# Mutating a nanobody against ribosomal protein uS19

The target was uS19, a protein of the small ribosomal subunit, from Latilactobacillus sakei subsp. sakei. The site combined a helical face carrying acidic, polar and hydrophobic side chains with nearby loop residues and a second helical stretch.

Target sequence: MSRSLKKGPFADAHLLNKIEAQADSEKKQVIKTWSRRSTIFPSFIGYTIAVYDGRKHVPVFISDDMVGHKLGEFVPTRTFHGHGNDDKKTKAR

Starting nanobody (VHH, 115 residues): QLQLVESGGGLVQAGGSMRLSCAASRNIIYLRMGWHRQAPGKQRELVAKIINDRINYADSVKGRFTISRDNTKNTVYLQMNSLKVEDTAVYYCAARDYETARTYWGQGTQVTVSS

Structure prediction before any mutation:
Amino acid sequence: MSRSLKKGPFADAHLLNKIEAQADSEKKQVIKTWSRRSTIFPSFIGYTIAVYDGRKHVPVFISDDMVGHKLGEFVPTRTFHGHGNDDKKTKAR
Amino acid sequence: QLQLVESGGGLVQAGGSMRLSCAASRNIIYLRMGWHRQAPGKQRELVAKIINDRINYADSVKGRFTISRDNTKNTVYLQMNSLKVEDTAVYYCAARDYETARTYWGQGTQVTVSS
């Protein structure tokens, strides 16, 4: 059976490399990634992964209930906020 | 479930070479594969590990041992050159499955280096 015909969960190789680099560390540092499409694997639990939203990397702490979802599901993309430019509305927050 | 089967161990003279193989029962794409060894009376120690293009070696084997993988054969290799008596140990294949967070071990293969 060809693997190209079967879609399993996807995880970006550079994200896995960053997870591996910290596997033995006592203190986990925040991992930056642009890989919104990566599936959250069980081995990611307990890491904080900062996912790009189109403007900045937003940190997300990975817990058990997030497994199987894509990273991007927890970081909405930054888009237009409504009337006018967002600068005035950002200050009103 | 993942099964790991090591092969290639045996007796070799110091200064010789030996290649170990580890066949996995399924694809190894999301696995960190590695080799550990345990000499009598000692704790099991990492020898080499590989995930994607990231490779790490124990200091005691750098320049003498080479880890490689063939994803199409679901197999990982350890090429051991310039063997020393101190390399005598049971060598274990290990796999960390990042998709499930499980670690699997083979049964081990004996490597004996005689002077």

The structures were computer models, and every effect on binding was calculated from them rather than measured. Numbering is sequential along each chain, with no antibody scheme applied. Each variant carried one binder mutation and was compared with the working design, meaning the best one up to that point.

## Y30→F

Y30 in CDR1 lay against target F10, A11, L16 and F41 and hydrogen-bonded to the backbone of P9 and A11. The predicted verdict on Y30→F was reduced binding. The variant could not be placed reliably, but phenylalanine lacks only the hydroxyl, which suggests those backbone bonds mattered.

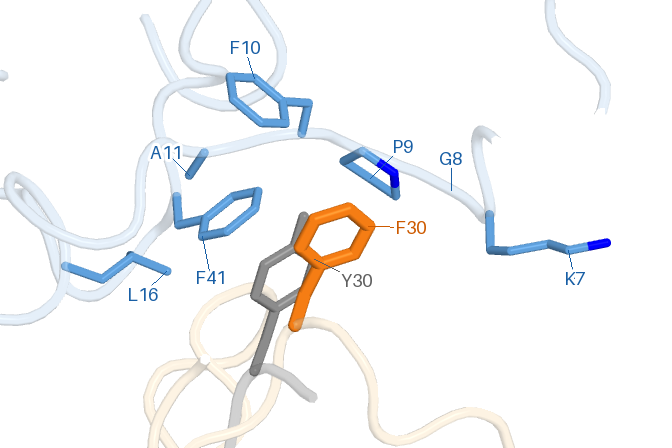
Y30→F near target P9, F10, A11, L16 and F41, with the old side chain gray, the new one orange and target residues blue. Here and below, any dashes link polar atoms that lie close in one sampled model; the discussion ignores those that don't recur across predictions.

## Y98→P

Y98 in CDR3 touched target I19 and S43, hydrogen-bonded to E20, and bonded to S43 through its backbone. With Y98→P, the binder's modelled hold loosened. No dependable pose emerged. Proline removes both the aromatic side chain and the backbone NH, and either loss could have contributed.

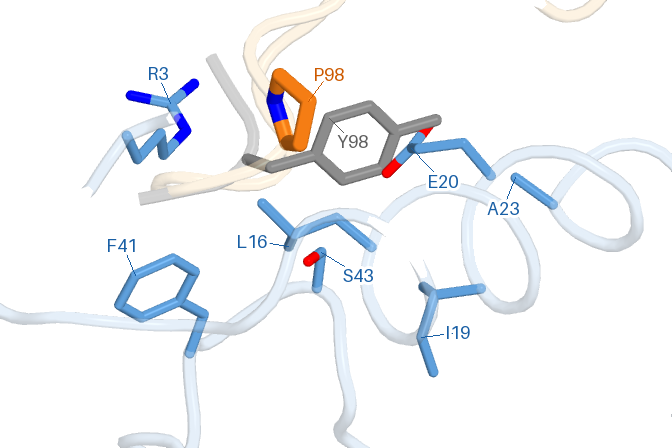
Y98→P near target L16, I19, E20 and S43.

## Y30→S

Serine put a short hydroxyl-bearing side chain where binder Y30 had reached the target's P9–A11 loop, L16 and F41. The prediction was that the target would be held more weakly. The geometry was uncertain, but serine was probably too short to replace the tyrosine's bonds or packing.

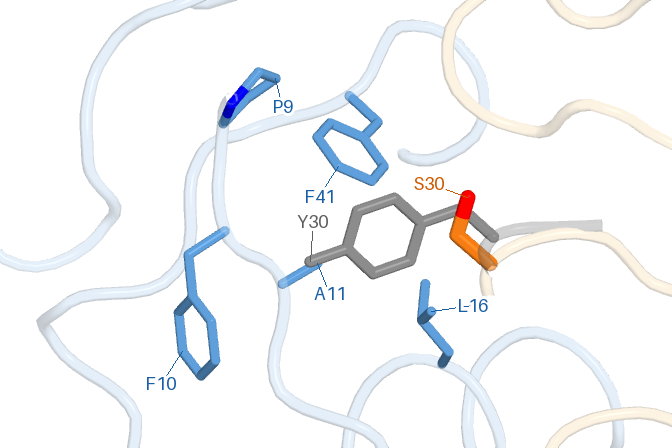
Y30→S laid onto the earlier design's pose, beside target P9, F10, A11, L16 and F41.

## L31→V

L31 in CDR1 had no consistent contact with the target. With L31→V introduced, predicted affinity rose sharply, and this became the working design. V31 made no consistent contact either, so the contacts do not explain the gain. The smaller, β-branched residue may have helped position its binder neighbors, Y30 and R32.

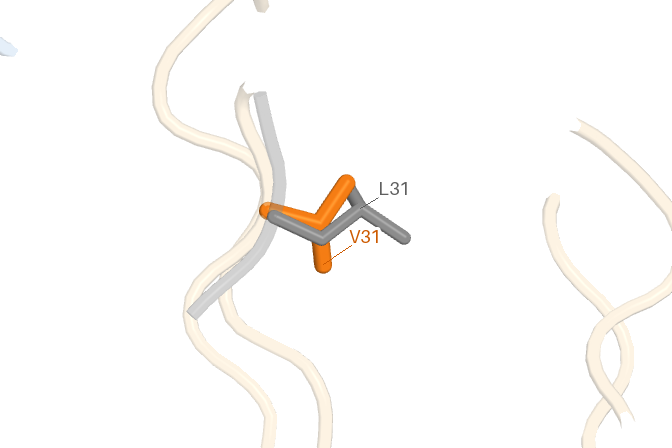
L31→V, with no target residue close enough to be drawn.

## Y30→F again

Binder Y30, still bonded to the backbone of target P9 and A11, was changed to phenylalanine with V31 in place. Relative to the working design, this reduced computed binding. F30 kept the packing against target F10, A11, L16 and F41, but the backbone bonds vanished and binder R32 stopped packing against target E20. The ring alone was apparently not enough.

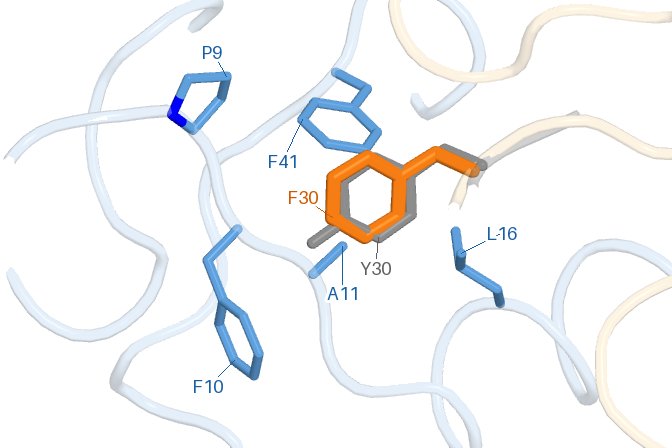
Y30→F among target P9, F10, A11, L16 and F41.

## D53→L

D53 in CDR2 hydrogen-bonded to target N17. The computed verdict on D53→L was greatly reduced binding. The model gave no trustworthy arrangement, though a leucine side chain cannot hydrogen-bond and probably suited this polar spot poorly.

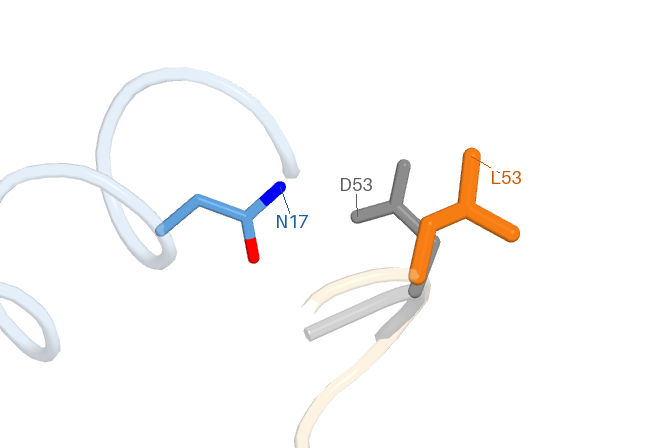
D53→L beside target N17.

## K49→Y

K49 in CDR2 formed salt bridges with target E20 and D24. With K49→Y, the predicted grip slackened considerably. Y49 only grazed E20, and the likely cost was the loss of a positive charge facing the acidic side of the helix.

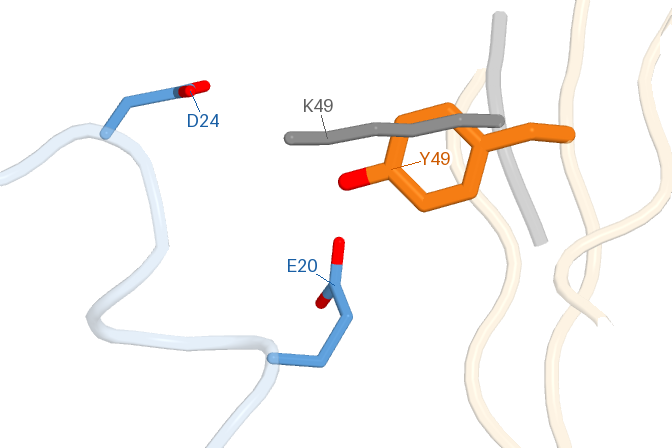
K49→Y with target E20 and D24.

## A101→L

A101 in CDR3 sat against target P42 and S43. With leucine there, the target was expected to be held far more weakly. The complex could not be modelled with confidence; a space that suited a methyl group may have been too tight for leucine.

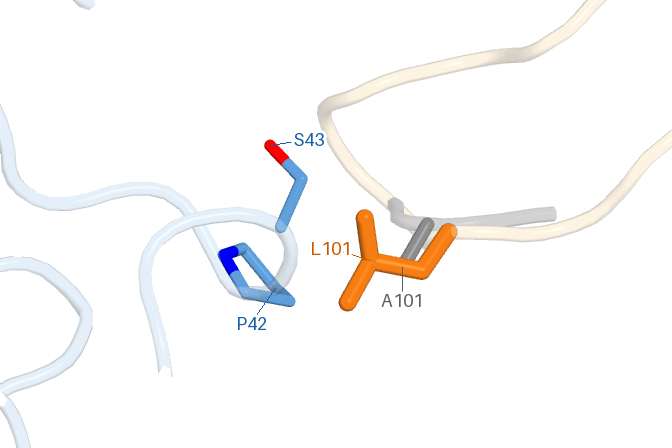
A101→L superimposed on the earlier design's pose, near target P42 and S43.

## E99→A

E99 in CDR3 rested on target F41. After E99→A, predicted affinity held about steady, and the working design kept E99. Alanine still touched F41, suggesting that the carboxylate added little.

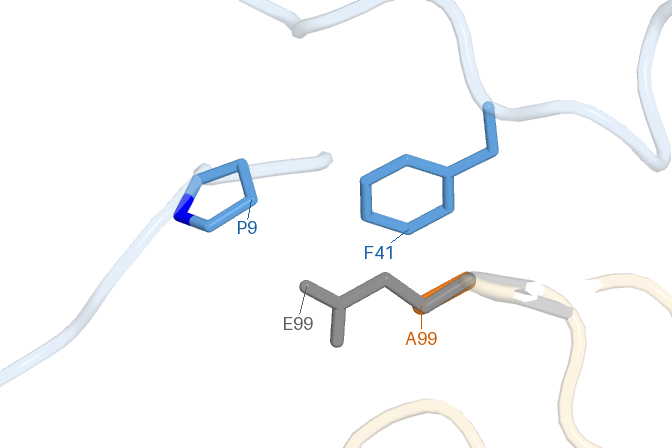
E99→A near target P9 and F41.

## R96→F

R96 in CDR3 made only glancing contact with target S43. Swapping it for phenylalanine improved modelled binding, and the mutation was carried forward. F96 packed against S43, so a rigid ring plausibly filled this space better than a flexible, charged chain.

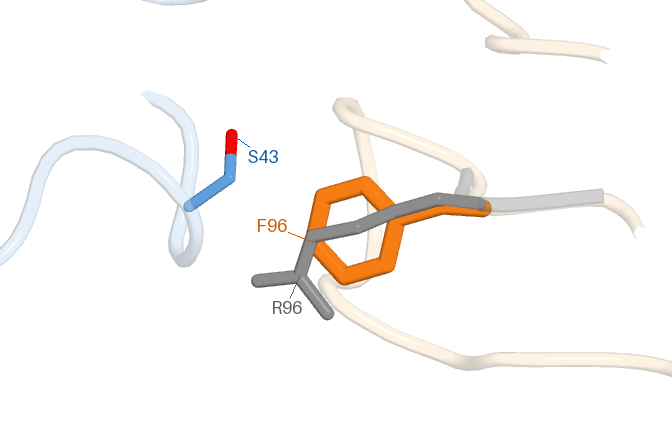
R96→F beside target S43.

## A101→F

Phenylalanine was next tried at binder A101, whose methyl group met target P42 and S43. The predicted verdict was much weaker binding. No reliable pose was found, but together with the leucine result this pointed to a size limit.

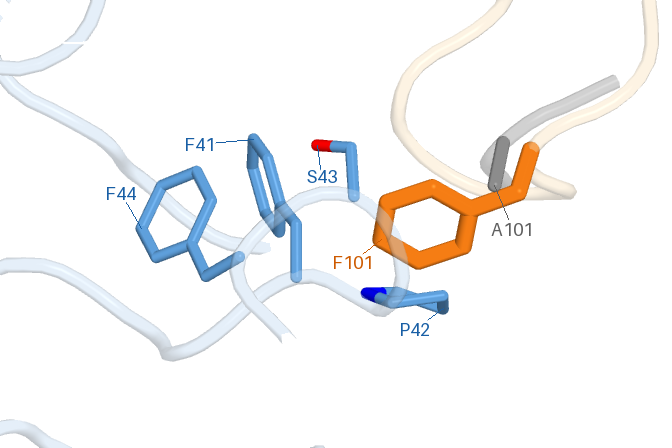
A101→F laid onto the earlier design's pose, with target F41, P42, S43 and F44.

## Y98→W

Binder Y98 now touched target L16 as well as I19 and S43, and retained its bonds to E20 and S43. With Y98→W, the computed hold loosened greatly. Its placement was unresolved. Tryptophan is bulkier and lacks the hydroxyl, so it may have fitted poorly while giving up the E20 bond.

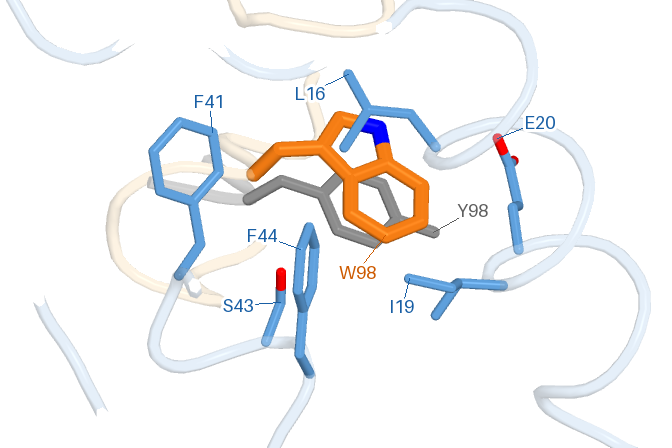
Y98→W among target L16, I19, E20, S43 and F44.

## Y98→L

Leucine offered a smaller hydrophobic replacement for binder Y98 against target L16, I19, E20 and S43. The target was predicted to be held much more weakly. L98 kept contact with L16 and S43, including backbone bonding to S43, but lost I19 and the E20 bond. Binder D53 also lost its bond to target N17. The position seemed to need tyrosine's reach and polar tip.

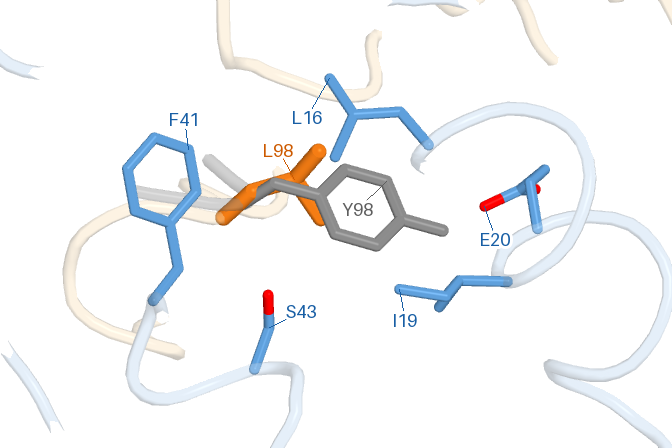
Y98→L near target L16, I19, E20 and S43.

## R32→H

R32 in CDR1 formed a salt bridge with target E20. Once R32→H was introduced, computed affinity fell steeply. The model did not settle on a pose. Histidine, shorter and mostly neutral, was unlikely to sustain that bridge.

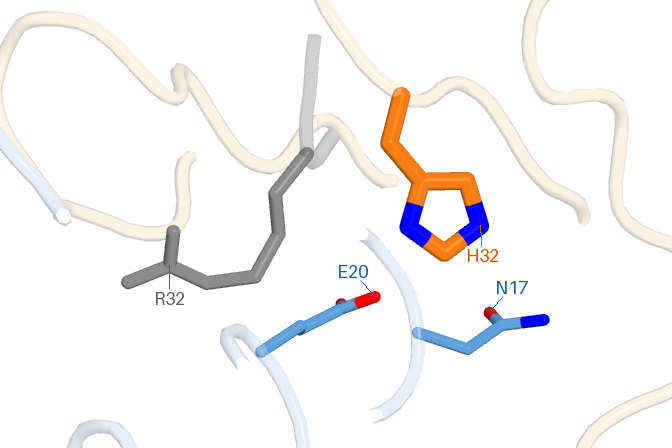
R32→H with target N17 and E20.

## I51→N

I51 in CDR2 leaned on target E20. Compared with the working design, I51→N reduced predicted binding. N51 hydrogen-bonded to target N17, but the E20 packing went, and binder N52 lost its own bond to N17. The mutation apparently gave up packing only to compete with a neighbor.

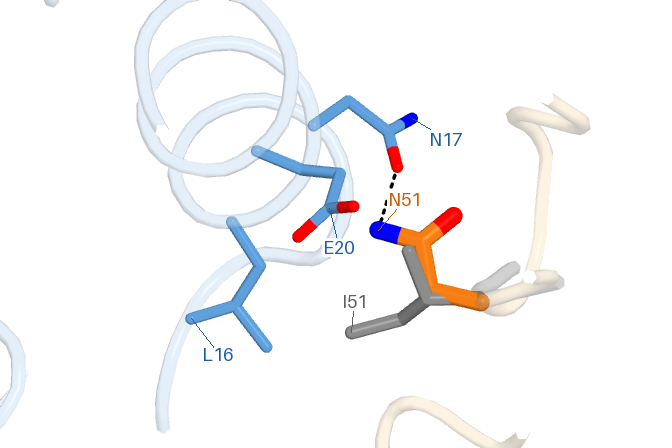
I51→N near target L16, N17 and E20.

## R54→Y

R54 in CDR2 lay along target N17, E20 and A21. The modelled verdict on R54→Y was improved binding, and it joined the working design. Y54 kept that packing and added a hydrogen bond to target D24. Elsewhere, binder K49 gained packing on target E20, binder I51 reached target L16, and binder Y98 bonded to the backbone of target E20. The ring may have helped the whole binder seat more closely.

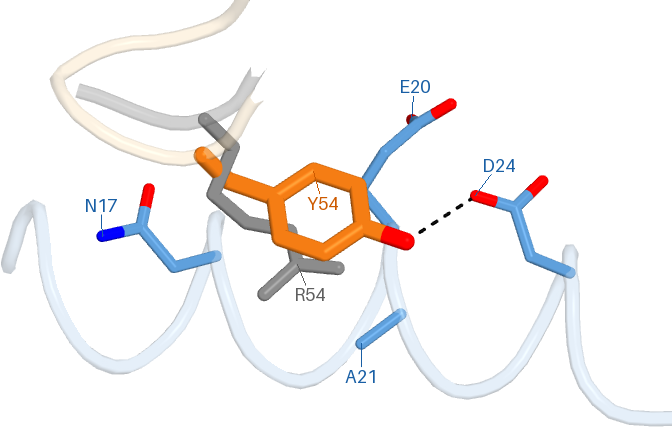
R54→Y alongside target N17, E20, A21 and D24.

## N52→Q

N52 in CDR2 touched target A13 and hydrogen-bonded to its backbone and to N17. With N52→Q, the expected hold weakened. Q52 touched target A13 and L16 but made neither bond. The recently gained contacts of binder I51, Y54 and Y98 disappeared too. The extra methylene probably pushed the amide out of register.

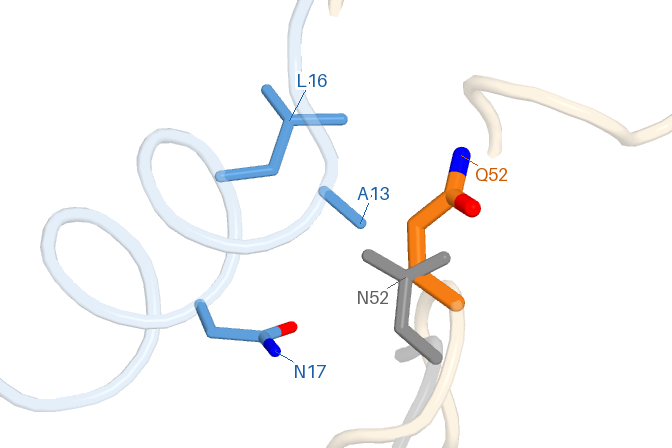
N52→Q near target A13, L16 and N17.

## R32→L

Binder R32 both packed against target E20 and formed a salt bridge with it. With leucine substituted, the model had the target held far more weakly. L32 kept the packing without the bridge, and the bonds from binder Y54 to target D24 and from binder Y98 to the target E20 backbone were lost. As with histidine, the missing charge was the likely cause.

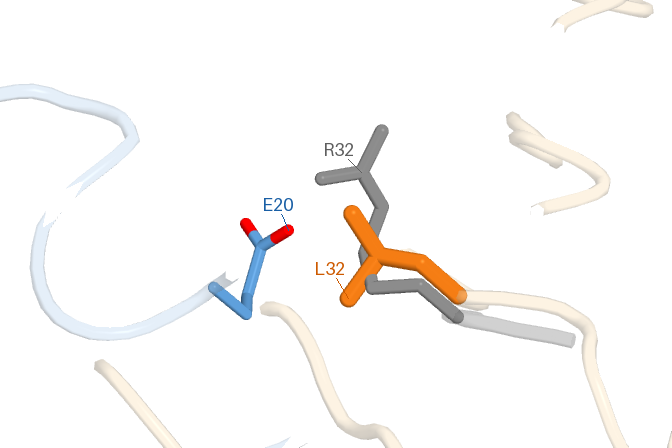
R32→L beside target E20.

## The resulting design

The best design carried L31→V, R96→F and R54→Y. It was predicted to bind far better than the start, and its interface was modelled with confidence.

Final sequence: QLQLVESGGGLVQAGGSMRLSCAASRNIIYVRMGWHRQAPGKQRELVAKIINDYINYADSVKGRFTISRDNTKNTVYLQMNSLKVEDTAVYYCAAFDYETARTYWGQGTQVTVSS

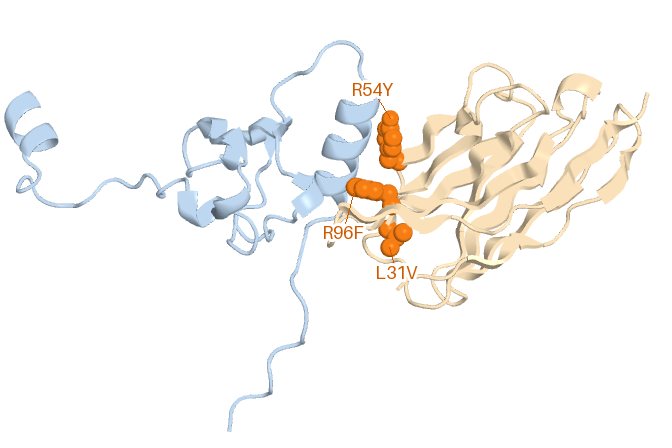
The whole final complex, with the target pale blue, the binder pale orange and the side chains changed by L31→V, R54→Y and R96→F as orange spheres.

## What this target wants

The predictions favored tyrosines at binder positions 30 and 98, where each combined hydrophobic packing with hydrogen bonding. Y30 engaged the target's P9–A11 loop, L16 and F41, while Y98 met target L16, I19, E20, S43 and F44. Every replacement tried at either position lowered predicted binding, even aromatic ones.

Along the target helix, the models preferred positive charge at binder R32 and K49, facing the acidic patch of target E20 and D24. They also favored short polar residues at binder 52 and 53 for target N17, hydrophobic isoleucine at binder 51, and tyrosine at binder 54 to reach target D24. The arginines that made no salt bridge, at binder 54 and 96, were better replaced by aromatic rings. Valine was strongly preferred to leucine at binder 31 despite making no steady contact, and position 99 tolerated alanine.

The predictions argued against removing the salt bridges, lengthening binder N52, making binder D53 hydrophobic, or adding bulk at binder A101 against target P42 and S43.